An arginine on a β-strand, flanked by a second arginine on one side and a glutamate on the other, marked the site studied on 4-hydroxybenzoyl-CoA thioesterase from Alphaproteobacteria. The binder was a 113-residue nanobody.

Target sequence: MGILNHYSVQVDWGDCDPAGIVFYPNFYRWMDRGFWLLFESRSLTLEALKRRFGVFGGPLVDTSATFVSPARMGDELTVTSCIDDWSRKSFRLRHEFTCKDKEIASGFETRVWGVKKADGAIRAGIIPDEVKALFS

Starting nanobody: DVQLQASGGGSVQAGGSLRLSCVASQNLSRFSTVGWYRQVPGSQRERVALIMAGNPTYAGSVEGRFTISRDNAKNSIYLQMNNLKPEDSAVYYCRASTRNDYWGQGTQVTVSS

Predicted structure:
Amino acid sequence: MGILNHYSVQVDWGDCDPAGIVFYPNFYRWMDRGFWLLFESRSLTLEALKRRFGVFGGPLVDTSATFVSPARMGDELTVTSCIDDWSRKSFRLRHEFTCKDKEIASGFETRVWGVKKADGAIRAGIIPDEVKALFS
Amino acid sequence: DVQLQASGGGSVQAGGSLRLSCVASQNLSRFSTVGWYRQVPGSQRERVALIMAGNPTYAGSVEGRFTISRDNAKNSIYLQMNNLKPEDSAVYYCRASTRNDYWGQGTQVTVSS
């Protein structure tokens, strides 16, 4: 059974387009935050990733979102995040957005285990089994 | 491509039970996310229950009354609905998701008082 993280976003005027509906790029910002909050829930802050694994982030290699219903200023969105697929060097997050149980949006992010190499480059490295275990 | 066939809807009096079934045409195990949603004409689609990474989550209005499950061997997703209320009347849609979303055709649930 995998780990879920839930967090809330209060939609503000500045999150919206001129029609009063959430400007779609903000869902991507909220997915990115969901990724970090999920990792932090397992004590994997960016600082911990650097120190323990030499990992300087989870570079994004693919992402998409599907928009079902609009969210508006004043709405409280619940963002539910998990890792739903593990590969050797990459992992995929699933994010679901609801407002009072209304389906708002859903999306995914495919990210790589970004290891800093001796030449200074960040490349996909093998994900330790220890890390995968923290999310099961 | 996968096809989802929803069934098990019907008419029931308040307090009754129904069990919805959704059969996938392909190996269901490849879908990390499965769920049930409902929609009343003129309203937005509501998430009823969702399994993400093996963890079920529920809408507040159904928690404690509804149970989602999946049986990968039978390529099936289920929704057990107990203590039904008139407010639960809707068309119920199943969903299976990975990189793409696949939806069933819907099954009508009607709860009379």

All structures and binding outcomes were computed from modelled interfaces, and none was measured. Residues were numbered sequentially along each chain, without an antibody numbering scheme. Each design was built from, and compared with, the best one so far, termed the incumbent.

## Design 1: L50Y

Per the model, L50Y probably impaired recognition of the target severely. Binder Leu50, in CDR2, had rested against target Glu96, whereas the tyrosine variant could not be placed on the target with confidence. The larger ring may not have fitted, although no reliable contacts were available to confirm this.

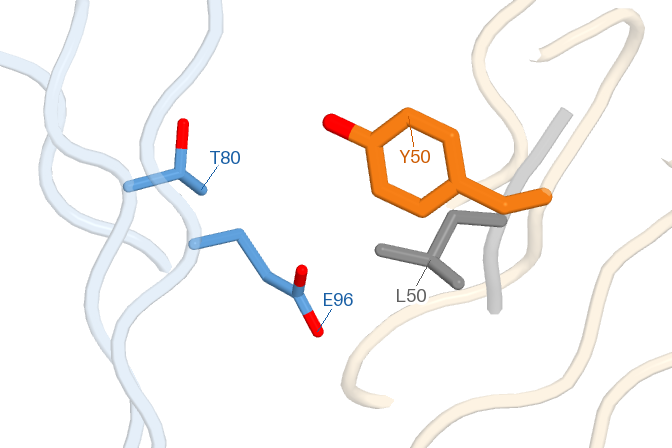
The L50Y edit near target Thr80 and Glu96, with the old side chain in gray, the new one in orange and target residues in blue. Throughout, dashed lines are the polar contacts of just the one model drawn; the text follows the consensus of the predictions, so the two can differ.

## Design 2: S32D

Engineered into the incumbent, S32D greatly loosened predicted binding. Binder Ser32, in CDR1, had touched target Asp84 and hydrogen-bonded to it. Aspartate formed salt bridges with target Arg92 and Arg94, but it also pressed a negative charge against Asp84. That repulsion apparently outweighed the new attractions.

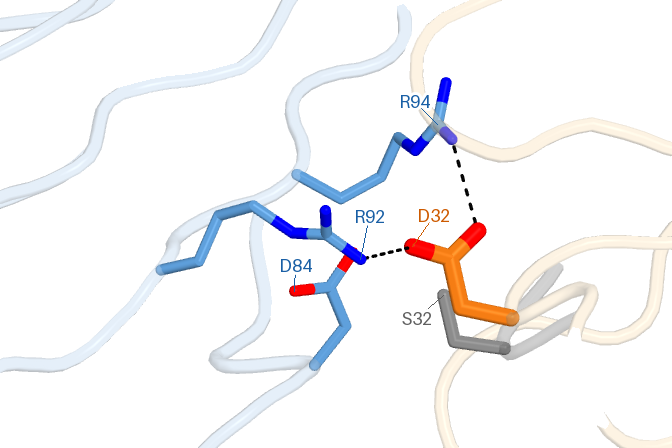
The S32D edit with target Asp84, Arg92 and Arg94.

## Design 3: G54W

Predicted binding after G54W deteriorated sharply. Glycine and tryptophan at this CDR2 position both only grazed target Met1, so the contacts did not explain the result. One possibility was that the loop needed glycine's conformational freedom to position its neighbours, Ala53 and Asn55, which both hydrogen-bonded to the backbone of target Gly2.

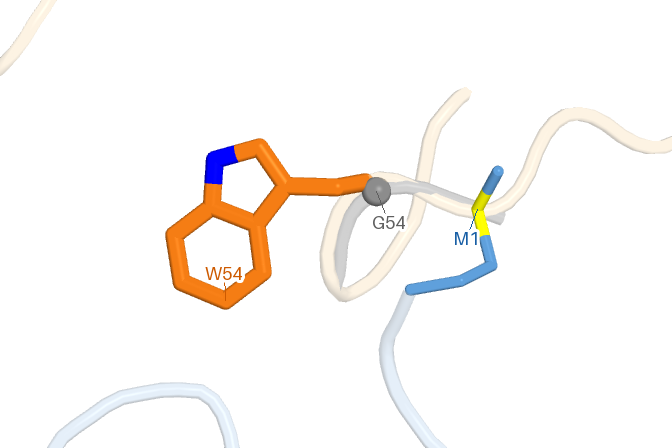
The G54W edit beside target Met1.

## Design 4: T98R

In the model, T98R probably impaired recognition. The backbone of binder Thr98, in CDR3, had hydrogen-bonded to target Arg94. The arginine variant kept that bond and added another from its backbone to target Arg92. A positive side chain so near two target arginines plausibly cost more than the extra bond returned.

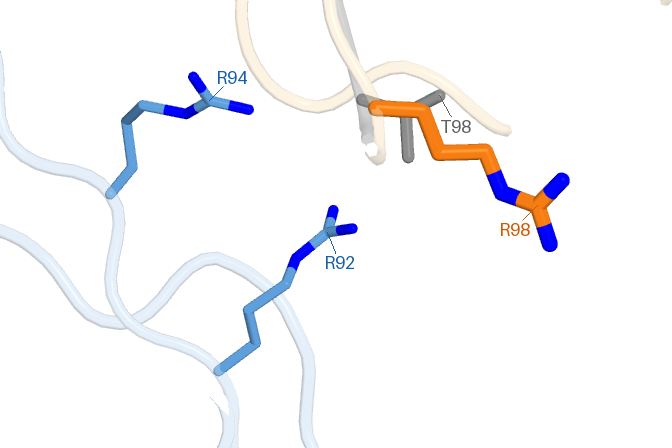
The T98R edit with target Arg92 and Arg94.

## Design 5: T98E

Introducing T98E tightened predicted binding. The backbone hydrogen bond to target Arg94 persisted, while binder Ala53 lost its close packing against target Gly2. Glutamate formed no salt bridge, so any benefit may have come from a longer-range attraction to the target's arginine pair. The edit was carried into the incumbent.

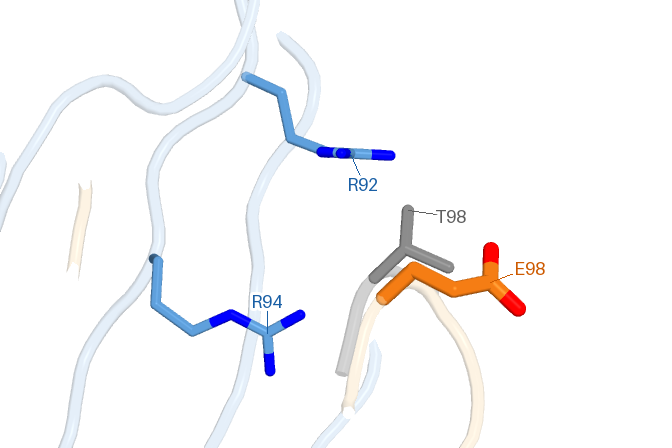
The T98E edit with target Arg92 and Arg94.

## Design 6: E98L

Computed binding after E98L deteriorated greatly. Leucine made the same backbone hydrogen bond to target Arg94 as glutamate, which left the contacts uninformative. A hydrocarbon side chain was probably ill suited to these charged surroundings, where threonine and glutamate could both interact with water. Glu98 was retained.

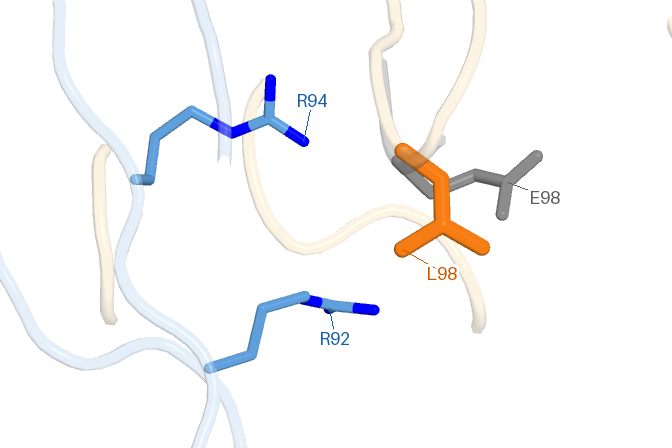
The E98L edit with target Arg92 and Arg94.

## Design 7: A59G

According to the model, A59G probably enhanced recognition. Binder Ala59, in CDR2, had leaned on target Asp101, and glycine made only marginal contact with it. Removing the methyl group may have eased crowding around this target loop residue, which also hydrogen-bonded to the backbones of binder Arg47 and Gly60. The design became the incumbent.

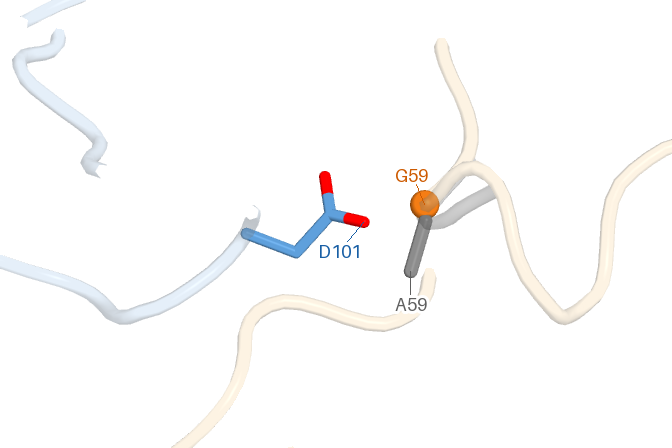
The A59G edit beside target Asp101.

## Design 8: G59S

Built into the incumbent, G59S loosened predicted binding. Serine restored the close contact with target Asp101 that glycine had given up, without gaining a hydrogen bond. Both alanine and serine had now fared worse than glycine, suggesting that even a small side chain was a burden here.

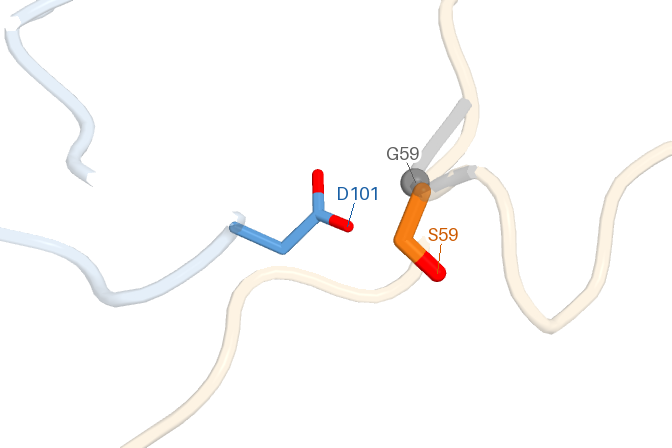
The G59S edit beside target Asp101.

## Design 9: R99V

Modelled binding after R99V deteriorated. Binder Arg99, in CDR3, had formed a salt bridge with target Asp62 and lain against target Phe108. Valine kept the Phe108 contact and also touched target Arg92, while binder Asp101 gained a hydrogen bond to target Ser106. These additions apparently did not replace the salt bridge, which valine could not form.

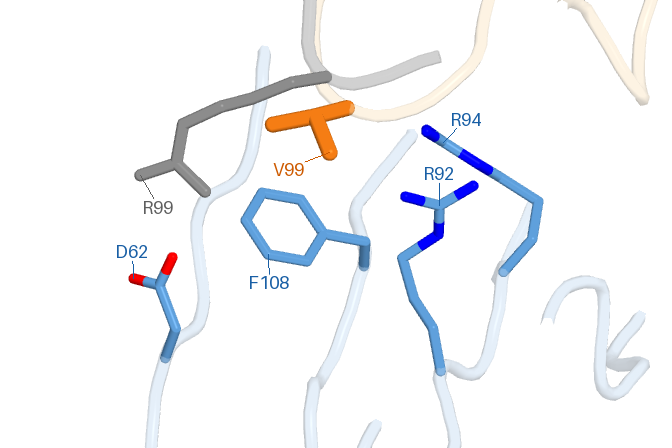
The R99V edit with target Asp62, Arg92, Arg94 and Phe108.

## Design 10: L50S

Per the model, L50S probably weakened recognition by a wide margin. Serine lost the leucine's contact with target Glu96 and found no stable partner, and binder Arg47 came away from target Thr98. Binder Met52 newly reached target Leu4, and binder Arg95 paired with target Glu103, but neither offset the loss. Together with the tyrosine result, this suggested a space suited to a medium-sized hydrophobic side chain.

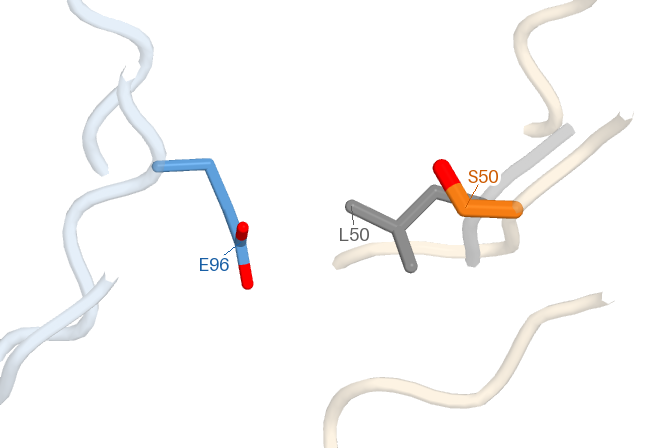
The L50S edit near target Glu96.

## Design 11: S97Q

Engineered into the incumbent, S97Q preserved predicted binding. The hydrogen bond from this CDR3 position moved from target Arg94 to target Ser106. Binder Arg95 exchanged its salt bridge with target Glu96 for one with Glu103 and was no longer close to the positive charge of Arg94. The exchanges appeared to balance, and the edit was not carried forward.

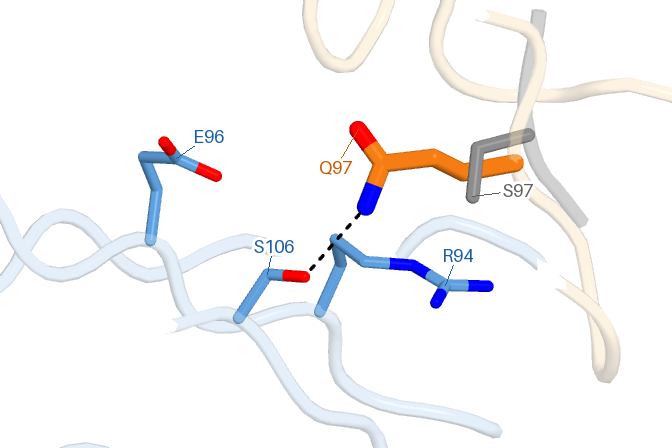
The S97Q edit with target Arg94, Glu96 and Ser106.

## Design 12: T57I

Predicted binding after T57I improved. Binder Thr57, in CDR2, had only brushed target Leu4 and His6. Isoleucine settled against Leu4, as did binder Met52, forming a small hydrophobic cluster. Burial of this nonpolar surface probably accounted for the gain, which came even though binder Arg99 drew near the like-charged target Arg92. Ile57 joined the incumbent.

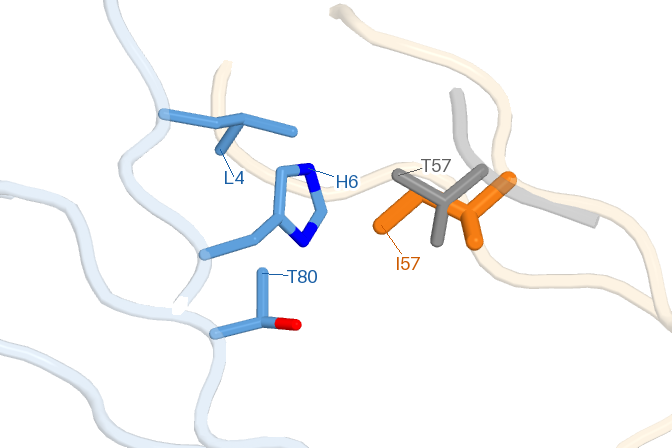
The T57I edit with target Leu4, His6 and Thr80.

## Design 13: T33S, S97M and D101N

In the model, T33S, S97M and D101N together probably enhanced recognition. Binder Thr33, in CDR1, had touched and hydrogen-bonded to target Arg94, whereas serine only skimmed it. In CDR3, Met97 gave up the serine's hydrogen bond to Arg94 and lay loosely near target Arg94, Glu96 and Ser106. Binder Asn101, like the aspartate before it, made only faint contact with target Thr66 and Ser106, and now also with Arg94.

Elsewhere, binder Gln44 met target Lys102 and hydrogen-bonded to it, and binder Arg95 added a salt bridge with target Glu103. Binder Arg95 and Arg99 were no longer close to the like charges of target Arg94 and Arg92, respectively, while binder Leu50 lost its packing against Glu96. The improved charge arrangement may have explained the gain, but no single edit could be credited. All three were carried forward.

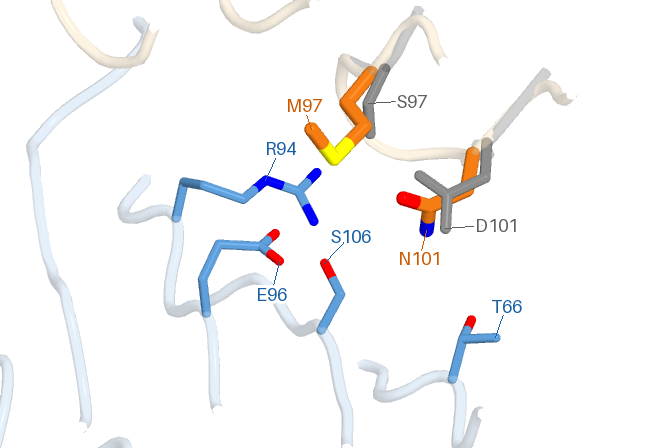
The S97M and D101N edits with target Thr66, Arg94, Glu96 and Ser106.

## Design 14: G59A, M97R and E98T

Introduced together, G59A, M97R and E98T greatly loosened predicted binding. Binder Ala59, like glycine, scarcely reached target Asp101. Binder Arg97 hydrogen-bonded to target Ser106 but lay against the like-charged Arg94, and binder Thr98 lost the backbone bond to Arg94 without finding another partner. In the framework, Gln44 lost its packing against target Ser69 and Lys102, and Tyr37 traded packing against target Glu103 for a hydrogen bond.

Repulsion from Arg94 was a plausible cause. However, the design also reversed two previously favorable edits, so it could not establish which change was responsible.

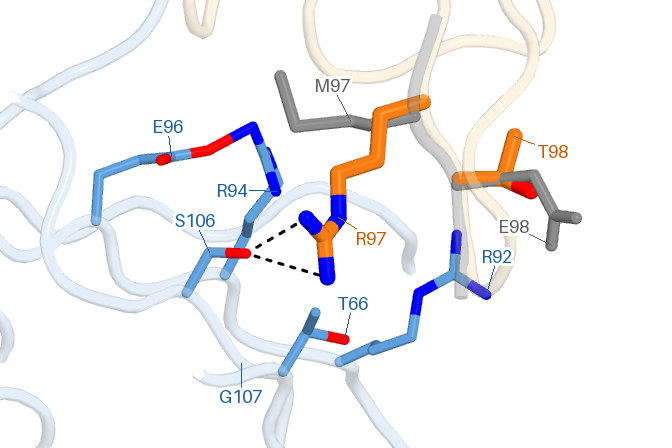
The M97R and E98T edits with target Thr66, Arg92, Arg94, Glu96, Ser106 and Gly107.

## Design 15: S32A

Computed binding after S32A remained comparable. Alanine still touched target Asp84 but could not reproduce the serine's hydrogen bond, and binder Gln44 also lost its bond to target Lys102. Neither bond seemed essential, which supported the view that S32D had suffered chiefly from its added charge. The incumbent kept Ser32.

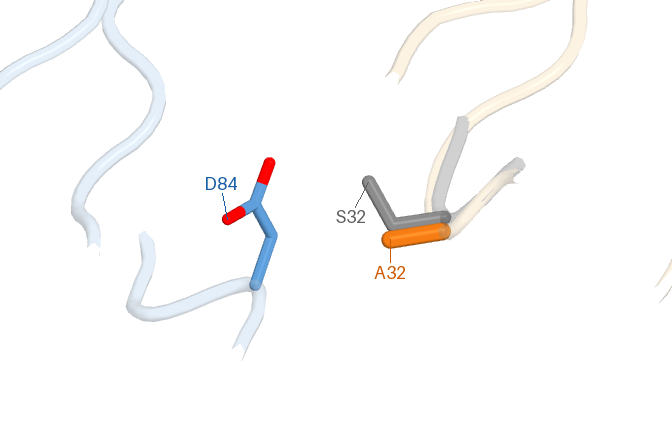
The S32A edit beside target Asp84.

## Design 16: S32T

Per the model, S32T probably left recognition intact. Threonine reproduced both the hydrogen bond and the close contact that serine had made with target Asp84, and its extra methyl group brought no evident benefit. The position thus appeared to accept small, uncharged side chains generally. The incumbent was unchanged.

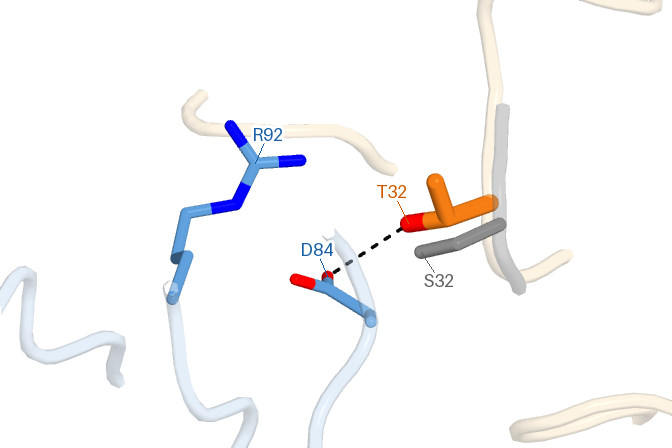
The S32T edit with target Asp84 and Arg92.

## Design 17: E98T

Engineered alone into the incumbent, E98T preserved predicted binding. Threonine kept the glutamate's backbone hydrogen bond to target Arg94. The advantage of glutamate in design 5 therefore seemed to depend on the surrounding sequence, which had since changed. The result also suggested that the loss in design 14 arose from G59A, M97R or the combination of edits. Glu98 was retained.

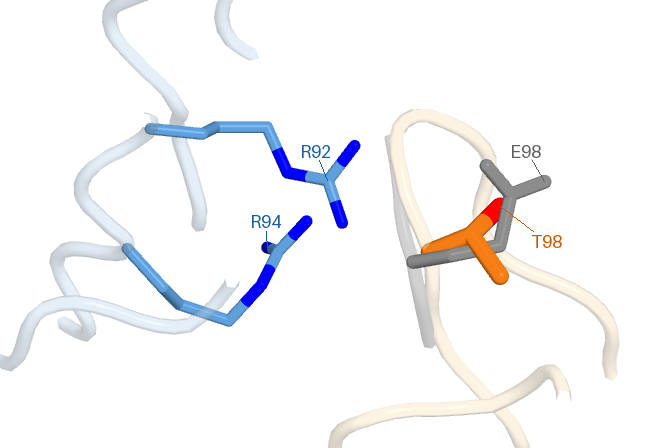
The E98T edit with target Arg92 and Arg94.

## Final design and requirements of the site

Design 13 was the best overall, carrying T33S, T57I, A59G, S97M, T98E and D101N. It was predicted to bind far better than the starting nanobody, and its interface was modelled with confidence.

Final nanobody: DVQLQASGGGSVQAGGSLRLSCVASQNLSRFSSVGWYRQVPGSQRERVALIMAGNPIYGGSVEGRFTISRDNAKNSIYLQMNNLKPEDSAVYYCRAMERNNYWGQGTQVTVSS

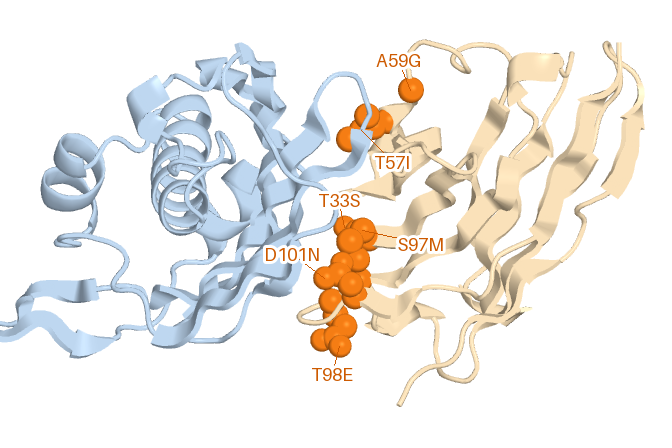
The whole final complex, with the target in pale blue, the binder in pale orange and side chains that differ from the start as orange spheres.

The modelled interface rested on three regions of the binder. In CDR2, Met52 lay across target Leu4, Thr80, Ser81, Cys82, Arg94 and Glu96, while Ala53 and Asn55 held the backbone of target Gly2. In the framework, Arg45, Arg47 and Gly60 made backbone hydrogen bonds to target Glu103 and Asp101. In CDR3, Arg95 paired with target Glu96 and Glu103, Arg99 paired with target Asp62, and the backbones of residues 98 and 99 bonded to target Arg94. Of these binder residues, only 98 and 99 were tested by editing.

The predictions favored a hydrophobic side chain at binder position 57 to cover target Leu4, leucine at 50, glycine at 54 and 59, and arginine at 99 to reach target Asp62. They favored a small, neutral residue at 32 and a polar residue without positive charge at 98, either glutamate or threonine. Position 97 tolerated serine, glutamine and, alongside other edits, methionine.

The predictions disfavored a negative charge against target Asp84, arginine or leucine at binder position 98, and possibly arginine at 97 beside target Arg94. They also disfavored a much larger or smaller residue at 50, tryptophan at 54 and even small side chains at 59. On this mixed-charge surface, new hydrogen bonds and salt bridges were not predicted to pay off when they came with a like charge nearby.